Q: The target is large ribosomal subunit protein uL23 from Treponema pallidum: MEHTDVVIAPVLTEKSNALRQQGKYVFRVAARATKIQIKQAVTQLFGVTVRRCTVMNVFGKKRRVRHRTGRTSGWKKAIVHVAAGQSIGVLERA
The starting nanobody, numbered sequentially along its chain, is: DVQLVESGGGLVQPGGSLRLSCAASESISSIYLMAWYRQGPGEQRELVAVITRGGVAEYADSVKGRFTISRDNAKNMVYLLMSNLRPEDTAVYYCNRNPSAPWGQGTQVTVSS

A model of the two together, with the target as the first chain:
Amino acid sequence: MEHTDVVIAPVLTEKSNALRQQGKYVFRVAARATKIQIKQAVTQLFGVTVRRCTVMNVFGKKRRVRHRTGRTSGWKKAIVHVAAGQSIGVLERA
Amino acid sequence: DVQLVESGGGLVQPGGSLRLSCAASESISSIYLMAWYRQGPGEQRELVAVITRGGVAEYADSVKGRFTISRDNAKNMVYLLMSNLRPEDTAVYYCNRNPSAPWGQGTQVTVSS
């Protein structure tokens, strides 16, 4: 799996903006991506040292129609904590 | 260093549309993230949108649903299509891959009645 297939896109919410001040960056990642794959991809794509990677599944919203429950597609979120003094500059405020 | 030239700005009325262009002096095909930023009068430069090498875009909440970022890696171009413009969108718009890289001159967008 290519590194650009592992890290799909950054997450740009107010919560993720606050985390970036702590050196933590939030990404949408491939559903099958492991912590090891995510750390390697972020390291190669951005040239940073990853201290910690936390992953979580973000489930699709359940759609309740009276007789059936469906689900929109889910996705996986990763919170990547980079080494002190490093940053993923493209995501920082100027 | 990659040189960047922004263009396409102008004066528009609220609700109007503009398409900004960013021409890079070198290939951007290896650059994972390209971004648009803006700086309003007396404000710090803020991130507006990013796009991955593969074309996946993400937006700041303030512009989501109104702006569309795109990139053409073959032409070394990045675009920002702005729709339903508001006075709050008035700013100088810049593209870049990294705030530490040299900035272009930017392109002024003014939204005024």

A: Every structure and effect here comes from prediction, with no binding measured.

Q: After Y59L, does the binder attach better than before?

A: No, it is predicted to attach about as before, so the starting design remains the template. Tyrosine and leucine alike only graze target L12 from this CDR2 position.

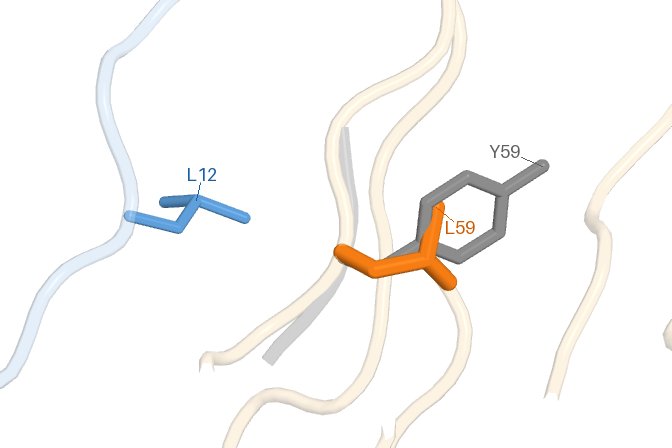
Y59L beside target L12, with the old side chain gray, the new one orange and target residues blue. Each close-up shows one of several predicted models, with close polar atoms joined by dashes; only those that persist from model to model count as bonds in the text.

Q: Does the Y32R variant bind more tightly or more loosely than the template?

A: More loosely, by prediction. In CDR1, Y32 rests against target T4, L45 and F46 and hydrogen-bonds to the V7 backbone. The arginine variant has no reliable pose, but a flexible, charged chain probably suits this greasy patch poorly.

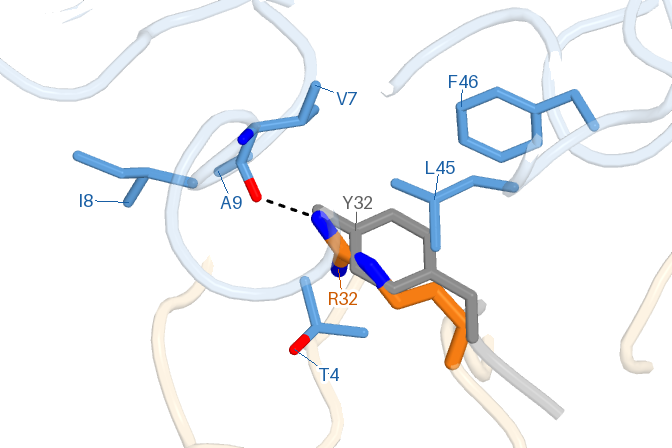
Y32R with target T4, V7, L45 and F46.

Q: Can I order Y59R without losing binding?

A: Yes, predicted binding holds steady, though the template stays unchanged. Arginine also just brushes target L12, suggesting that this position contributes little.

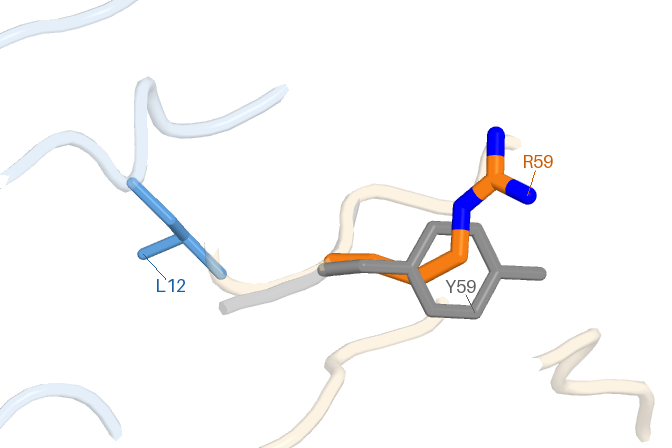
Y59R beside target L12.

Q: Does G54K reduce binding?

A: No, it increases predicted binding and enters the template. Glycine makes no lasting contact from CDR2, whereas lysine reaches target D5 and forms a salt bridge, the likely source of the gain.

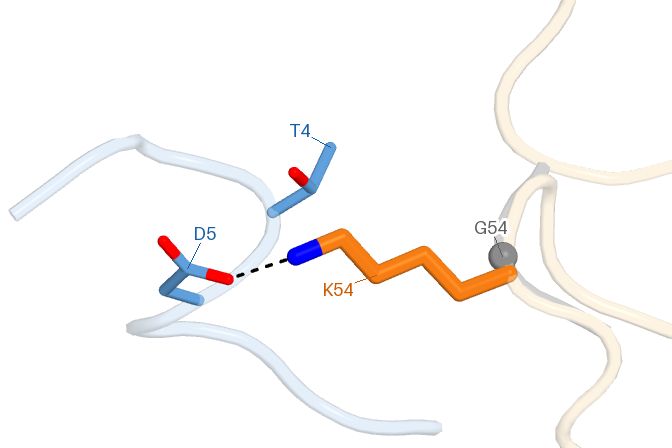
G54K with target T4 and D5.

Q: Does the binder attach better after L33I/R53S?

A: Yes, it is predicted to, and both mutations are kept. In CDR1, isoleucine meets the same hydrophobic target residues as leucine: P10, F46 and V90. In CDR2, arginine skims target T4 and L45, and serine only T4. These similar contacts do not explain the gain, and neither mutation can be credited alone.

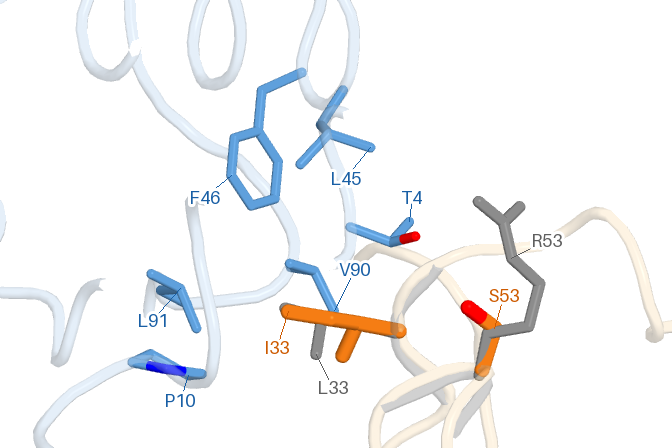
L33I/R53S with target T4, P10, L45, F46 and V90.

Q: Is binding tighter or looser with T52F?

A: Far looser, in the prediction. The small CDR2 threonine sits against target A9, and the variant cannot be placed with confidence. There may be no room for a ring so close to the target's strand.

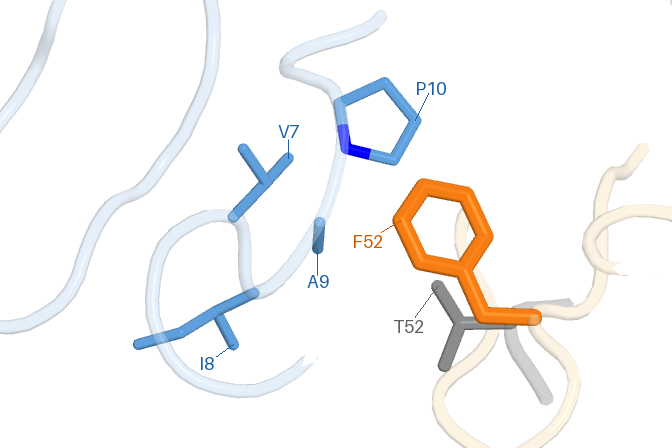
T52F with target V7, I8, A9 and P10.

Q: Can I order S53G/N98L without losing binding?

A: No, predicted binding drops. Glycine gives up serine's faint touch on target T4. In CDR3, leucine keeps asparagine's contact with target V90 and adds F46, but binder P99 loses target G89 and A94, and binder W103 also leaves A94. The loop may be displaced, though either mutation could be responsible.

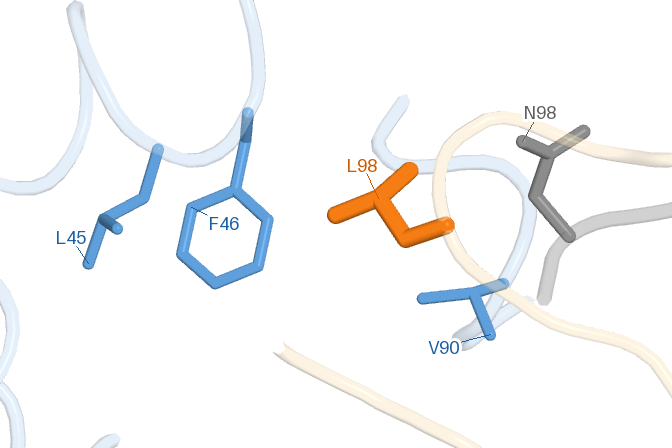
N98L near target L45, F46 and V90, with the old binder laid onto the new pose.

Q: Does Y32R reduce binding in the current template?

A: Yes, predicted binding falls sharply. Arginine retains only target L45, losing tyrosine's contacts with T4 and F46 and its hydrogen bond to the V7 backbone. Tyrosine probably fits because it combines a flat packing surface with a hydroxyl.

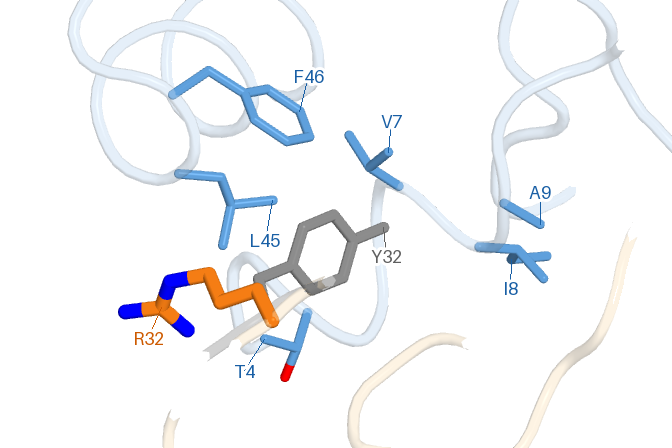
Y32R with target T4, V7, L45 and F46.

Q: After P99I/S100R, does the binder attach better?

A: Yes, according to the prediction, and this CDR3 pair joins the template. Isoleucine keeps proline's contacts with target G89 and A94 and adds E92 and R93. It also forms a backbone hydrogen bond with G89, plausibly using the amide hydrogen that proline lacks. Arginine hydrogen-bonds to target S87, where serine has no steady partner. Either mutation or both could help.

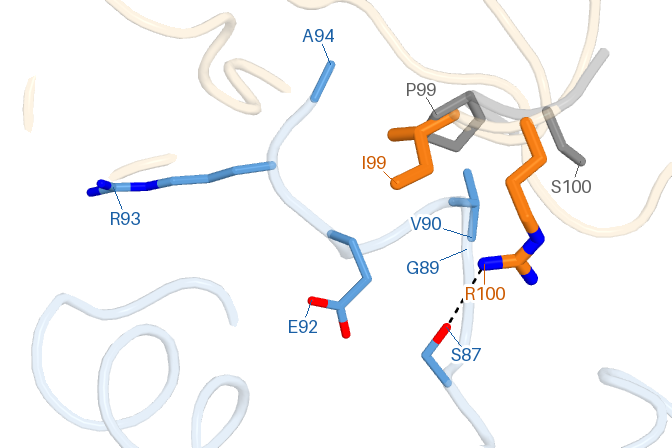
P99I/S100R with target S87, G89, E92, R93 and A94.

Q: Does E58Y/N98D bind more tightly or more loosely?

A: Much more loosely, as modelled. In CDR2, E58 lies against target A9 and L12 and forms a salt bridge with R28. Tyrosine loses A9 and the bridge, settling on P10, V11 and L12, while binder V56 also loses A9. Aspartate keeps asparagine's contact with target G89. The larger disturbance surrounds the tyrosine, but this trial cannot separate the two.

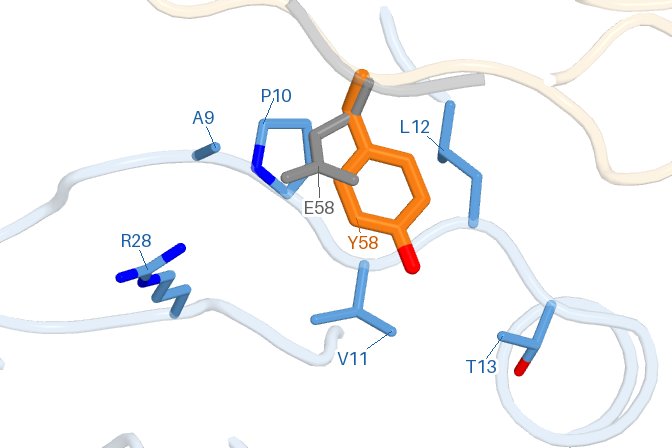
E58Y with target A9, P10, V11, L12 and R28.

Q: Can I order V56L/N98V without losing binding?

A: No, expect a large drop. In CDR2, valine covers target I8 and A9, while the longer leucine holds only I8. At binder position 98, valine barely reaches target G89 and V90, whereas asparagine sits against G89. Poorer packing at either site could account for it.

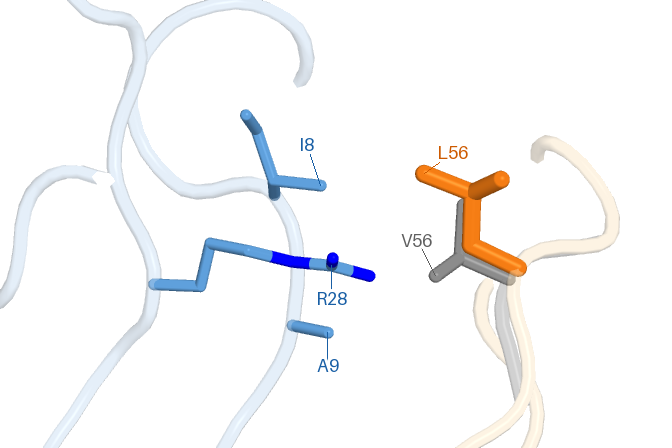
V56L with target I8, A9 and R28.

Q: Does reverting with K54G reduce binding?

A: Yes, it reduces predicted binding. In this template, lysine forms salt bridges with target E2 and D5 and leans on T4. Glycine loses all of that, supporting the value of a positive charge beside the target's acidic N-terminal stretch.

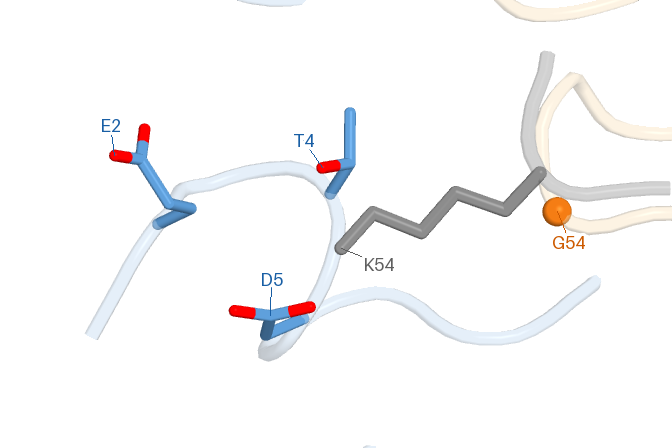
K54G with target E2, T4 and D5.

Q: Does the binder attach better after V50K/I99Y?

A: No, it is predicted to attach far less well. Binder V50, in CDR2, covers target P10 and L12, while binder I99 lies along target G89 and E92 through A94. The variant has no dependable pose. A charge on a hydrophobic patch or a bulky ring in CDR3 could each be the cause.

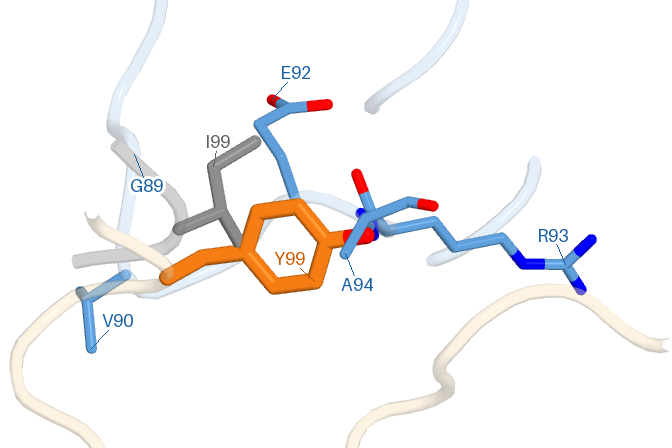
I99Y near target G89, E92, R93 and A94, with the variant laid onto the earlier design's pose.

Q: Is binding tighter or looser with E58Q?

A: Neither; predicted binding is about equal, and the template keeps glutamate. Glutamine loses the salt bridge to target R28 but still lies against A9 and L12. Shape therefore seems to matter more here than charge.

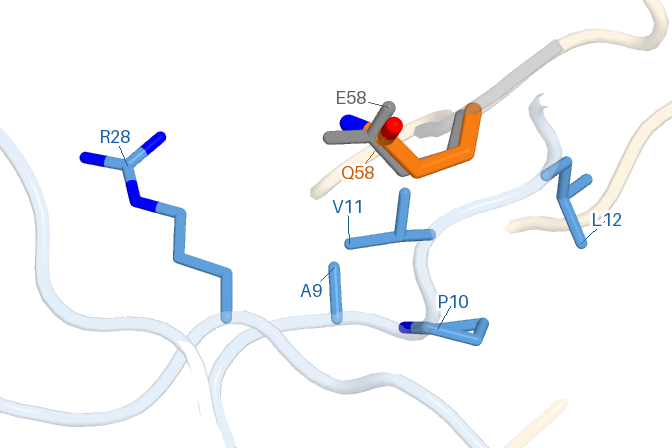
E58Q with target A9, L12 and R28.

Q: Can I order N98V/R100N without losing binding?

A: No, predicted binding drops steeply. Valine again trades packing on target G89 for glancing contact with G89 and V90. At binder position 100, asparagine loses arginine's hydrogen bond to target S87 and finds no stable replacement. Both valine-98 variants fare badly, but each carries a second mutation.

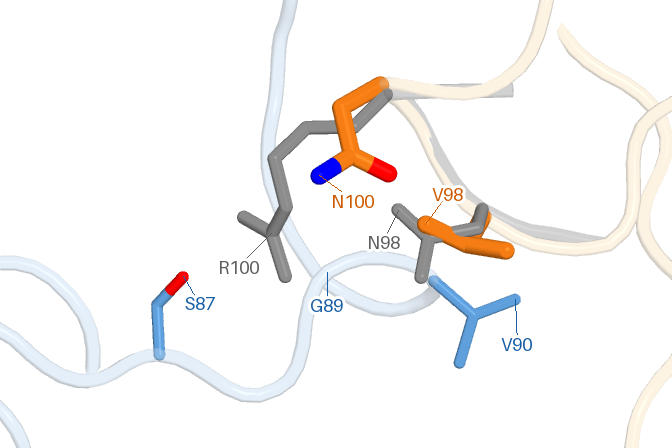
N98V/R100N with target S87, G89 and V90.

Q: Does V50M/K54N reduce binding?

A: Yes, predicted binding is greatly reduced. Methionine touches target P10 and L12 as valine does, but binder V56 loses target I8 and binder E58 loses A9, perhaps because the longer chain nudges CDR2 outward. Asparagine replaces lysine's salt bridges to target E2 and D5 with a hydrogen bond to the T4 backbone. Both changes may contribute.

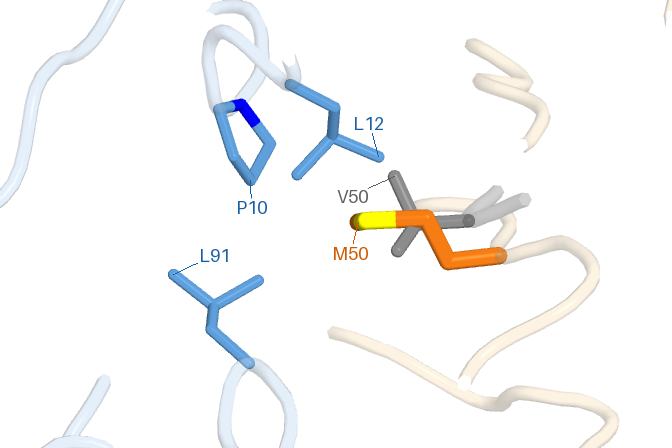
V50M with target P10, L12 and L91.

Q: After N98D alone, does the binder attach better?

A: Yes, it is predicted to attach better, and the mutation is kept. The similarly shaped aspartate stays against target G89, and binder framework residue Q44 gains contact with target A94. These contacts do not clearly explain the gain. The result does point to tyrosine as the likely problem in E58Y/N98D.

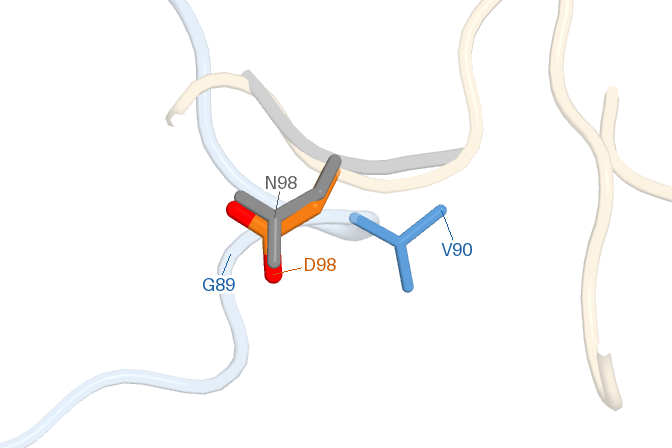
N98D with target G89 and V90.

Q: Which design is best overall?

A: The one carrying L33I/R53S/G54K/N98D/P99I/S100R, which has a confident modelled interface and is predicted to bind far better than the start: DVQLVESGGGLVQPGGSLRLSCAASESISSIYIMAWYRQGPGEQRELVAVITSKGVAEYADSVKGRFTISRDNAKNMVYLLMSNLRPEDTAVYYCNRDIRAPWGQGTQVTVSS

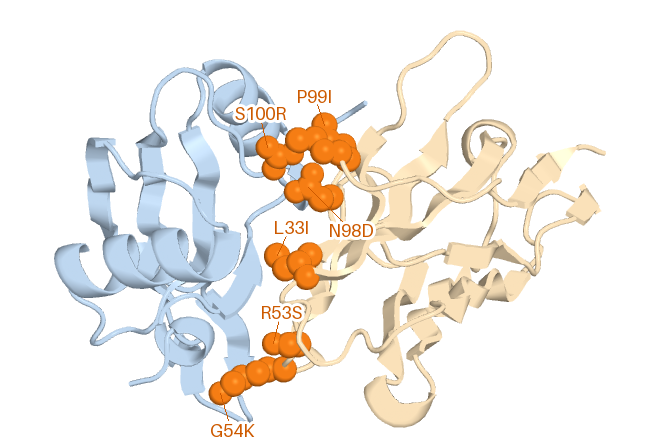
The final complex, with the target pale blue, the binder pale orange and side chains that differ from the start as orange spheres.

Q: What does this target want from a binder?

A: The predictions favor close packing with a few well-placed polar groups. Binder Y32 supplies a ring and hydroxyl for target T4, V7, L45 and F46, and binder I33 covers the hydrophobic P10, F46 and V90. Compact binder residues V50, T52 and V56 follow the target from I8 to L12. Binder position 54 favors lysine facing target D5, while position 58 accepts glutamate or glutamine and position 59 is tolerant.

In CDR3, they favor aspartate at 98 and isoleucine at 99, whose backbone can pair with target G89. R100 accompanies that isoleucine, although its bond to target S87 is absent from the final model. Framework residues Y37, R45 and L47, never varied, hold target V90, A94, L12 and L91.

The predictions argue against arginine at binder position 32, phenylalanine at 52, losing the lysine at 54 and probably tyrosine at 58. Longer side chains at 50 and 56, hydrophobic ones at 98, tyrosine at 99 and asparagine at 100 also look risky, though these appear only in paired mutations.